# Editing an antibody against a viral tail assembly chaperone

The target, a viral tail assembly chaperone: MSNTDSILDTTKKLLGFESDYTAFDLDIITHINTVFSTLQSLGVGPEQGFMITDKESVWDEFTGLDMMNSVKSYMFMRVRLMFDPPTTSFHLESLKKMAEEIEFRLSVQAEEVNNTWLTTMPEISSHIMGSKE

The starting antibody variable domains: VH: QVQLQQSGPGLVKPSGTLSLTCAVSGASISSDSLWSWVRQSPGRGLEWIGGIDSDGSIYYSPSLKSRVTMSVDQPKNQFSLHLTSVTAADTAVYYCARFEPLTGYWGQGTLVTVSS VL: DIQLTQSPSSLSVSVGDRVTITCRASQAIDLFLAWYQQKPGKAPKLLLYAVSFPQSGVPSRFSGSGSGTDFTLTISSLQPEDFATYYCQHIDKYIFFGGGTKVEIK

The predicted pose of the binder on its target:
């Protein structure tokens, strides 16, 4: 999967929809944008937030961070839970737990990236981060 | 700590029934997990036989469905496997397992040999 | 009904080698694909879940990738403790395992 792929089409493919089947696009876009709002609160992606309105938005527009595969997996899992959750109890709980674990990993990775500025200023970073190390 | 302890005979005659039991400690079988039997033939890979979902539904592998029965003994916190009409092709190491999203618990394995 | 085909079925390799194991599904599957490691006489142990995410305690030399029908497990620099058999697994209504790939010392 390329980072120049459509965010909407990538998510639809994992949900089992072809690109030209558009009956649920508005619902799926709404869920995608809900997940982008959550990612913003985790510090993943643009600080001001990110939204899509159609299939033209591509993954490279969101972020160039190394965590892009985790973002794609997280997007699918959260959208699946909101749009078309699994019907067996084990599959549903597996999806929830995997999404929660990936969310945690994303939040940790986002803190490391966002704290790069602090680590290049040792005097400030040691003062600010002392209680958390 | 969740532990799975297997019991049952290691030798079964052709056309007989293979029967194994898995005793669970450290968790209730009614908890959110897929309680499964998996077998592994010598020199072959792993084969899922069937599983008990948390809502009590039982799913069997389509290839074995006609010969397999699984059951739960809630008071003893145990689940069991019965495979009928066995042949030499059913000789394998049998595992019970608790599948979870981010980990799995496996029994010790039982080699069951189908031989005259 | 989904078939998972692993290749190669076995590898003869040396410590330090890069190892690549492939799992191919008979039809497109979602991201519920896991990798297990099994050492002789032991039960299988979860290595990676959701294609690429390491289980707790799994060394960073293990990585996973893929989508659709083609999935890959990579060991970037094989260590002595990595000689084992590796299995892919997909979970849907049923559980499907690949045929396994035995990684053994050259």

The site is mostly helical. The antibody's heavy chain gathers around target Phe90, while its light chain covers a nonpolar stretch including Phe76, Leu95 and Met98, flanked by Arg80 and Arg105. Numbering is sequential along each chain, not an antibody scheme. All structures and outcomes here are computed, not measured.

## Heavy-chain leucine 34 to tyrosine

Leu34, in the first heavy-chain binding loop, rests against target Phe90. What is this edit's expected effect on affinity?

Result: A decrease. Tyrosine still meets Phe90, and light-chain Asp30 and Asp92 gain hydrogen bonds to target His91. The bulkier ring may fit less comfortably, though the contacts show no clear penalty.

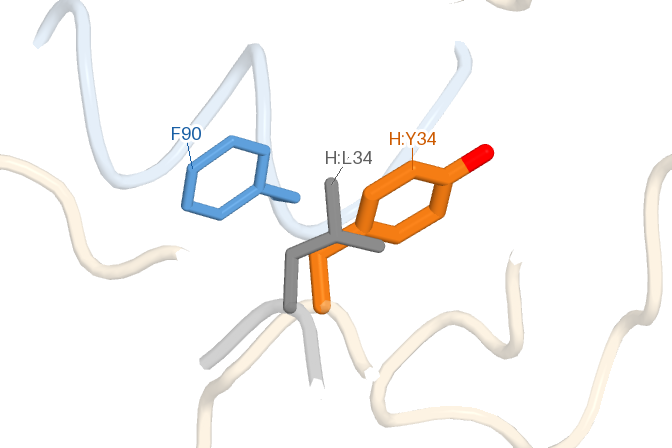
Heavy-chain leucine 34 to tyrosine beside target Phe90, with the old side chain gray, the new one orange and the target blue. The close-ups each come from a single predicted structure, whose polar contacts are dashed; some don't hold up in repeat predictions, and the text doesn't count them.

## Heavy-chain glutamate 100 to arginine

Glu100, in the third loop, only grazes target Phe90. Does this edit give the target a stronger predicted partner?

Result: No, a weaker one. Arginine makes the same marginal contact, leaving the decline unexplained.

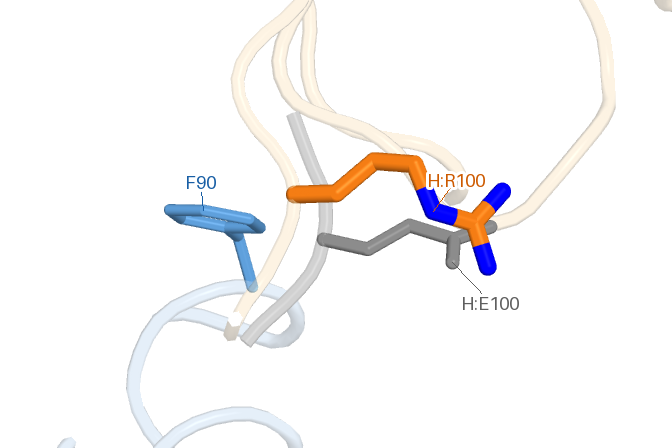
Heavy-chain glutamate 100 to arginine near target Phe90.

## Heavy-chain glutamate 100 to aspartate; light-chain phenylalanine 32 to histidine and phenylalanine 53 to asparagine

Glu100 skims target Phe90. Phe32 lies against target His91, Leu95 and Met98, and Phe53 against Ser70, Ser73, Ile102 and Arg105. Would the edited antibody hold on more firmly in the model?

Result: No, far less firmly. No reliable bound arrangement emerges. Making two nonpolar contacts polar could be costly, but no edit can be singled out.

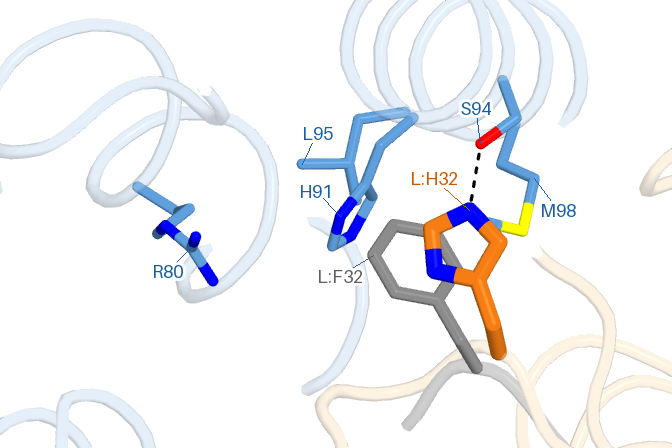
Light-chain phenylalanine 32 to histidine, with target Arg80, His91, Leu95 and Met98.

## Light-chain phenylalanine 53 to tryptophan

Phe53, in the second loop, touches target Ser70, Ser73, Ile102 and Arg105. Does predicted binding go up, go down or stay flat?

Result: Flat, so phenylalanine stays. Tryptophan keeps all those neighbors except Ser73, suggesting room for a larger ring but no reward.

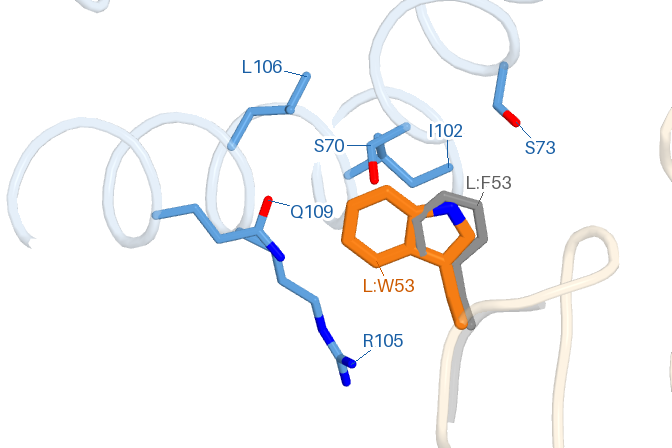
Light-chain phenylalanine 53 to tryptophan, with target Ser70, Ser73, Ile102 and Arg105.

## Heavy-chain leucine 34 to glutamate and aspartate 53 to glutamate; light-chain aspartate 30 to leucine

Leu34 touches target Phe90, and Asp53 hydrogen-bonds to the backbone of target Ser89 and Phe90. Asp30 meets target Phe76 and forms a salt bridge with Arg80. How is affinity expected to change?

Result: A large decrease. The model cannot place the antibody with confidence. Leucine cannot make the salt bridge and charge beside Phe90 may be unwelcome, but these effects are inseparable here.

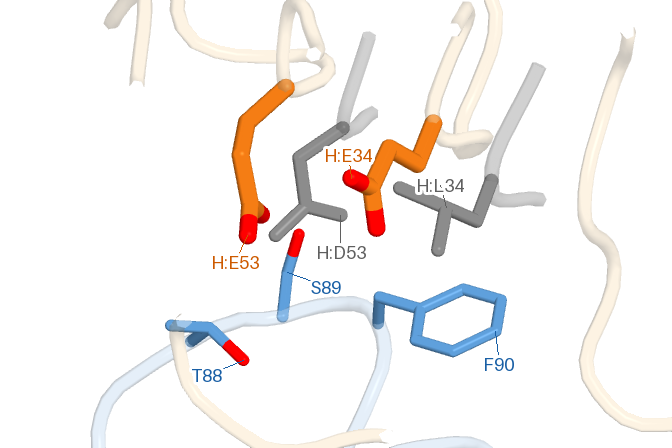
Heavy-chain aspartate 53 to glutamate and leucine 34 to glutamate, with target Thr88, Ser89 and Phe90.

## Heavy-chain tyrosine 59 to glutamine

Tyr59, in the second loop, leans on target Thr88. Is this variant a stronger predicted partner than the working design?

Result: No, a weaker one. Glutamine finds no lasting contact, and light-chain Phe53 loses target Ser73. The broad ring probably supplies surface that a flexible amide cannot.

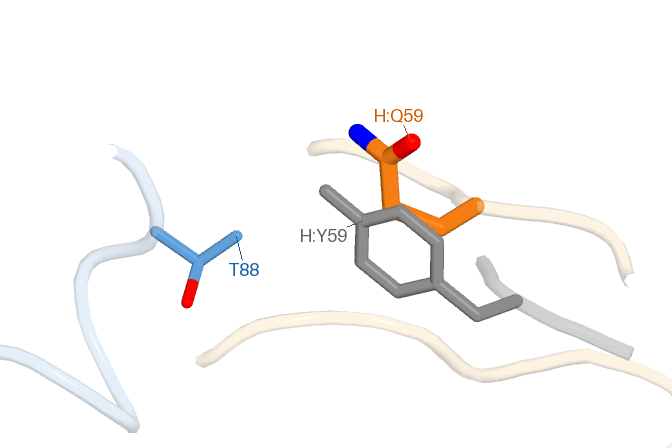
Heavy-chain tyrosine 59 to glutamine beside target Thr88.

## Heavy-chain aspartate 53 to alanine

Asp53, also in the second loop, hydrogen-bonds to the target backbone at Ser89 and Phe90. Would alanine give a firmer modelled hold?

Result: No, a looser one. Alanine only brushes Phe90, and heavy-chain Phe99 loses that ring amid other shifts. The missing hydrogen bonds are the likely cost, since a methyl group cannot replace them.

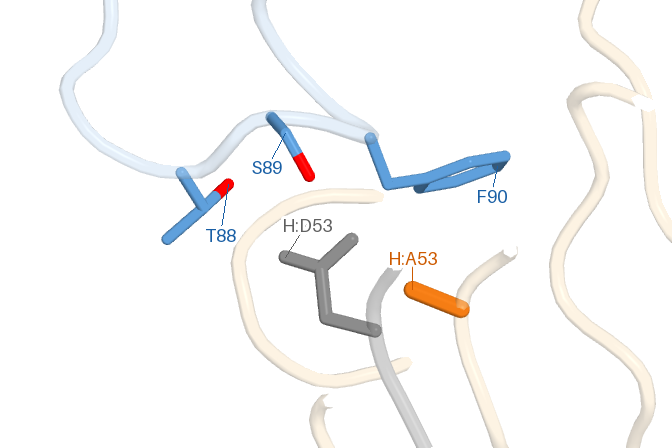
Heavy-chain aspartate 53 to alanine, with target Thr88, Ser89 and Phe90.

## Heavy-chain aspartate 53 to arginine and tyrosine 59 to threonine; light-chain phenylalanine 32 to histidine

Asp53 and Tyr59 contact the target from Thr88 to Phe90, while Phe32 meets His91, Leu95 and Met98. Is predicted binding up, down or flat?

Result: Sharply down, with no dependable docking geometry. Arginine is poorly suited to inherit aspartate's backbone bonds, though all three edits could contribute.

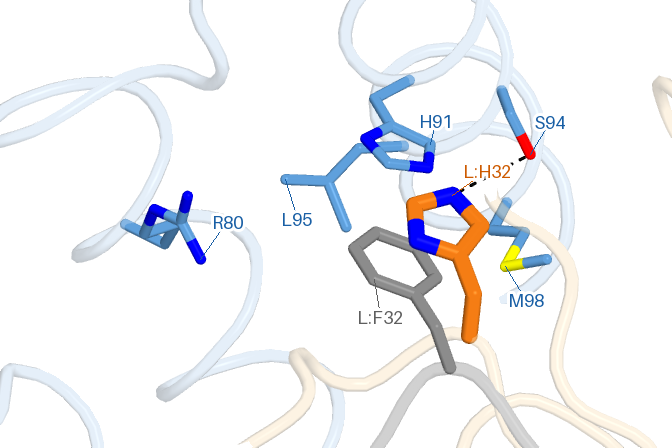
Light-chain phenylalanine 32 to histidine among target His91, Ser94, Leu95 and Met98.

## Heavy-chain aspartate 53 to serine; light-chain tyrosine 49 to methionine and aspartate 92 to tyrosine

Asp53 bonds to the target backbone. Framework residue Tyr49 touches target Met98 and hydrogen-bonds to Arg105, while Asp92 grazes His91. What affinity change is expected?

Result: A large decrease. The complex is too uncertain to read contacts from. Losing Asp53 may contribute, as the alanine trial suggests.

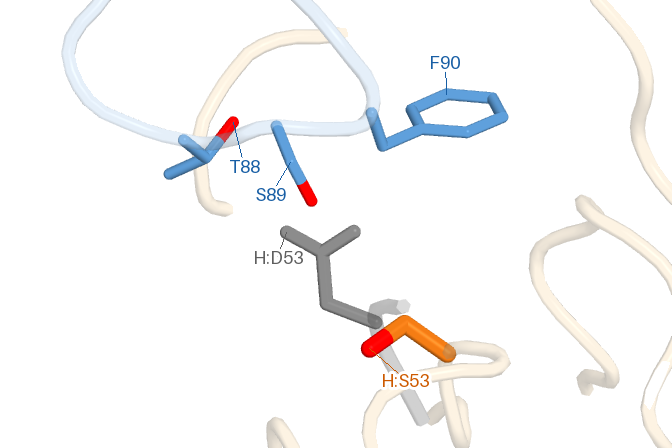
Heavy-chain aspartate 53 to serine, with target Thr88, Ser89 and Phe90.

## Heavy-chain leucine 34 to phenylalanine and leucine 102 to arginine; light-chain leucine 31 to phenylalanine

Leu34 touches target Phe90, Leu102 touches Glu101, and Leu31 meets Leu14, Ser73 and Phe76. Do these edits make a stronger predicted partner?

Result: No, a weaker one. Both new rings keep the old contacts, and arginine forms a salt bridge with Glu101. Bonds to target His91 appear, but heavy-chain Phe99 loses Phe90 and light-chain Pro54 loses its backbone bond to Arg105. The combined bulk may shift the fit.

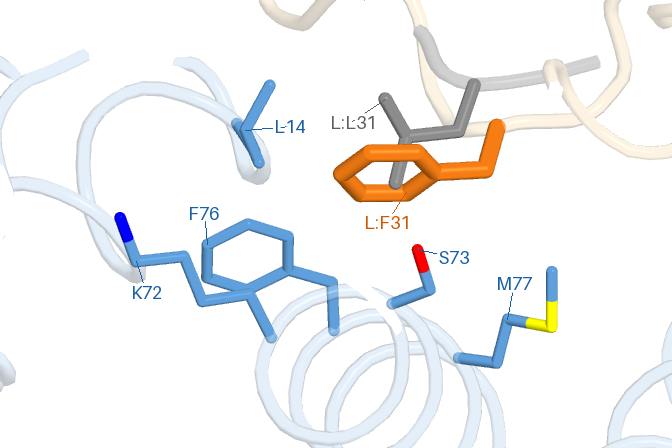
Light-chain leucine 31 to phenylalanine, with target Leu14, Ser73 and Phe76.

## Light-chain leucine 31 to asparagine

Leu31, in the first loop, sits against target Leu14, Ser73 and Phe76. Would this variant hold on more firmly in the model?

Result: Yes, more firmly, and it becomes the working design. Asparagine gives up Leu14 and Phe76 but hydrogen-bonds to Ser73. Light-chain Ala28 reaches target Lys13 and Asp92 bonds to His91, while some packing elsewhere lapses. Pairing an amide with the serine hydroxyl plausibly outweighs those losses.

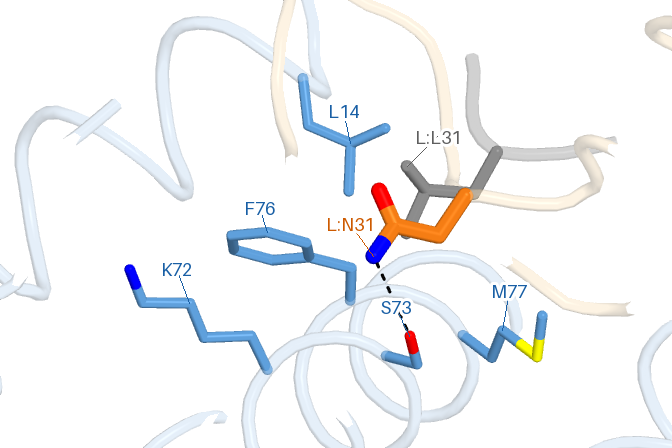
Light-chain leucine 31 to asparagine, with target Leu14, Ser73 and Phe76.

## Light-chain aspartate 92 to glutamate

Asp92, in the third loop, now hydrogen-bonds to target His91. Does predicted binding rise, fall or stay flat?

Result: Flat, so aspartate stays. The longer glutamate still touches His91 but trades the hydrogen bond for a salt bridge with Arg80, apparently an even exchange.

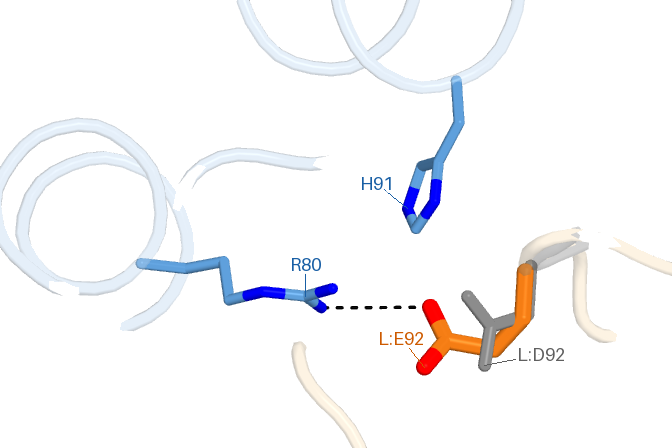
Light-chain aspartate 92 to glutamate, with target Arg80 and His91.

## Heavy-chain serine 57 to threonine; light-chain phenylalanine 53 to leucine and isoleucine 91 to valine

Ser57 has no regular target contact. Phe53 touches target Ser70, Ile102 and Arg105, and Ile91 touches Phe90. What is the expected affinity change?

Result: An increase, and all three edits join the working design. Threonine makes no lasting contact, leucine keeps only Arg105, and valine keeps Phe90. Heavy-chain Phe99 and light-chain Phe32 now also meet Phe90, while light-chain Tyr49 loses Met98. Smaller side chains may let the antibody settle around Phe90, but no single edit earns the credit.

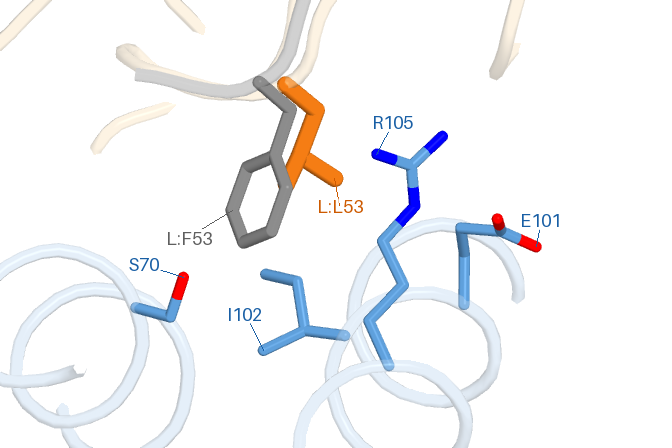
Light-chain phenylalanine 53 to leucine, with target Ser70, Ile102 and Arg105.

## Light-chain serine 52 to asparagine

Ser52, in the second loop, just reaches target Asn69 and Ser70. Does this edit give a stronger predicted partner?

Result: Yes, and it is kept. Asparagine hydrogen-bonds to Ser70, probably thanks to its longer reach, although light-chain Tyr49 loses its bond to Arg105.

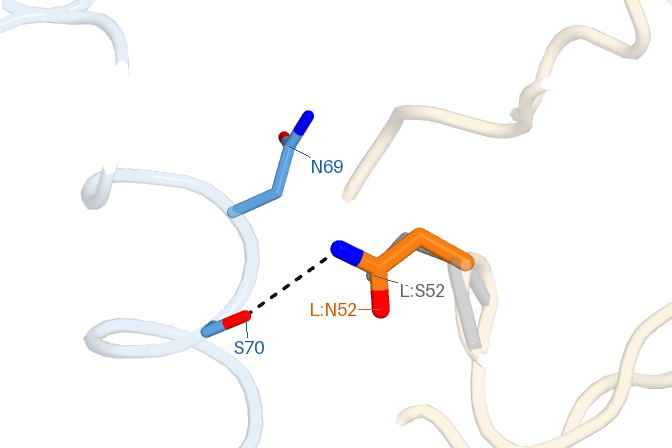
Light-chain serine 52 to asparagine, with target Asn69 and Ser70.

## What this target wants

The best design carries heavy-chain Thr57 and light-chain Asn31, Asn52, Leu53 and Val91. It has a confidently modelled interface and is predicted to bind far better than the start.

Its sequence: VH: QVQLQQSGPGLVKPSGTLSLTCAVSGASISSDSLWSWVRQSPGRGLEWIGGIDSDGTIYYSPSLKSRVTMSVDQPKNQFSLHLTSVTAADTAVYYCARFEPLTGYWGQGTLVTVSS VL: DIQLTQSPSSLSVSVGDRVTITCRASQAIDNFLAWYQQKPGKAPKLLLYAVNLPQSGVPSRFSGSGSGTDFTLTISSLQPEDFATYYCQHVDKYIFFGGGTKVEIK

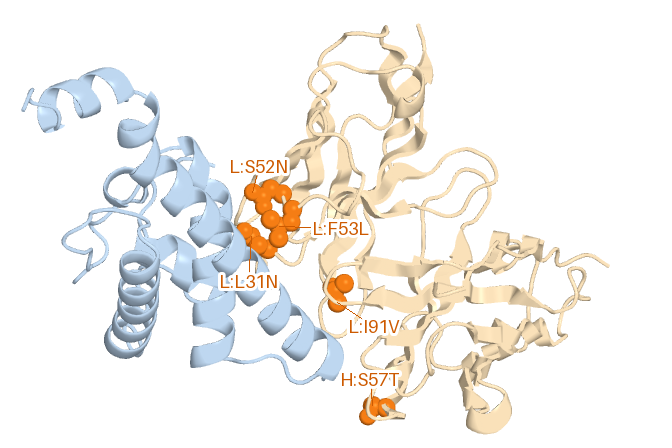
The final complex, with the target pale blue, the antibody pale orange and changed side chains as orange spheres.

The predictions favor a nonpolar cradle for target Phe90, built from heavy-chain Leu34 and Phe99 and light-chain Phe32 and Val91. Beside it, they favor heavy-chain Asp53 bonding to the target backbone and Tyr59 covering Thr88.

In the light chain, they favor asparagines at 31 and 52 to pair with target Ser73 and Ser70. The best model also keeps Asp30 opposite target Arg80, while position 92 accepts either acid and position 53 needs no aromatic ring.

They discourage replacing heavy-chain Asp53, trading Tyr59 for a smaller polar residue, enlarging Leu34, or putting arginine at heavy-chain 100. Histidine at light-chain 32 also looks risky, though it is tried only alongside other edits.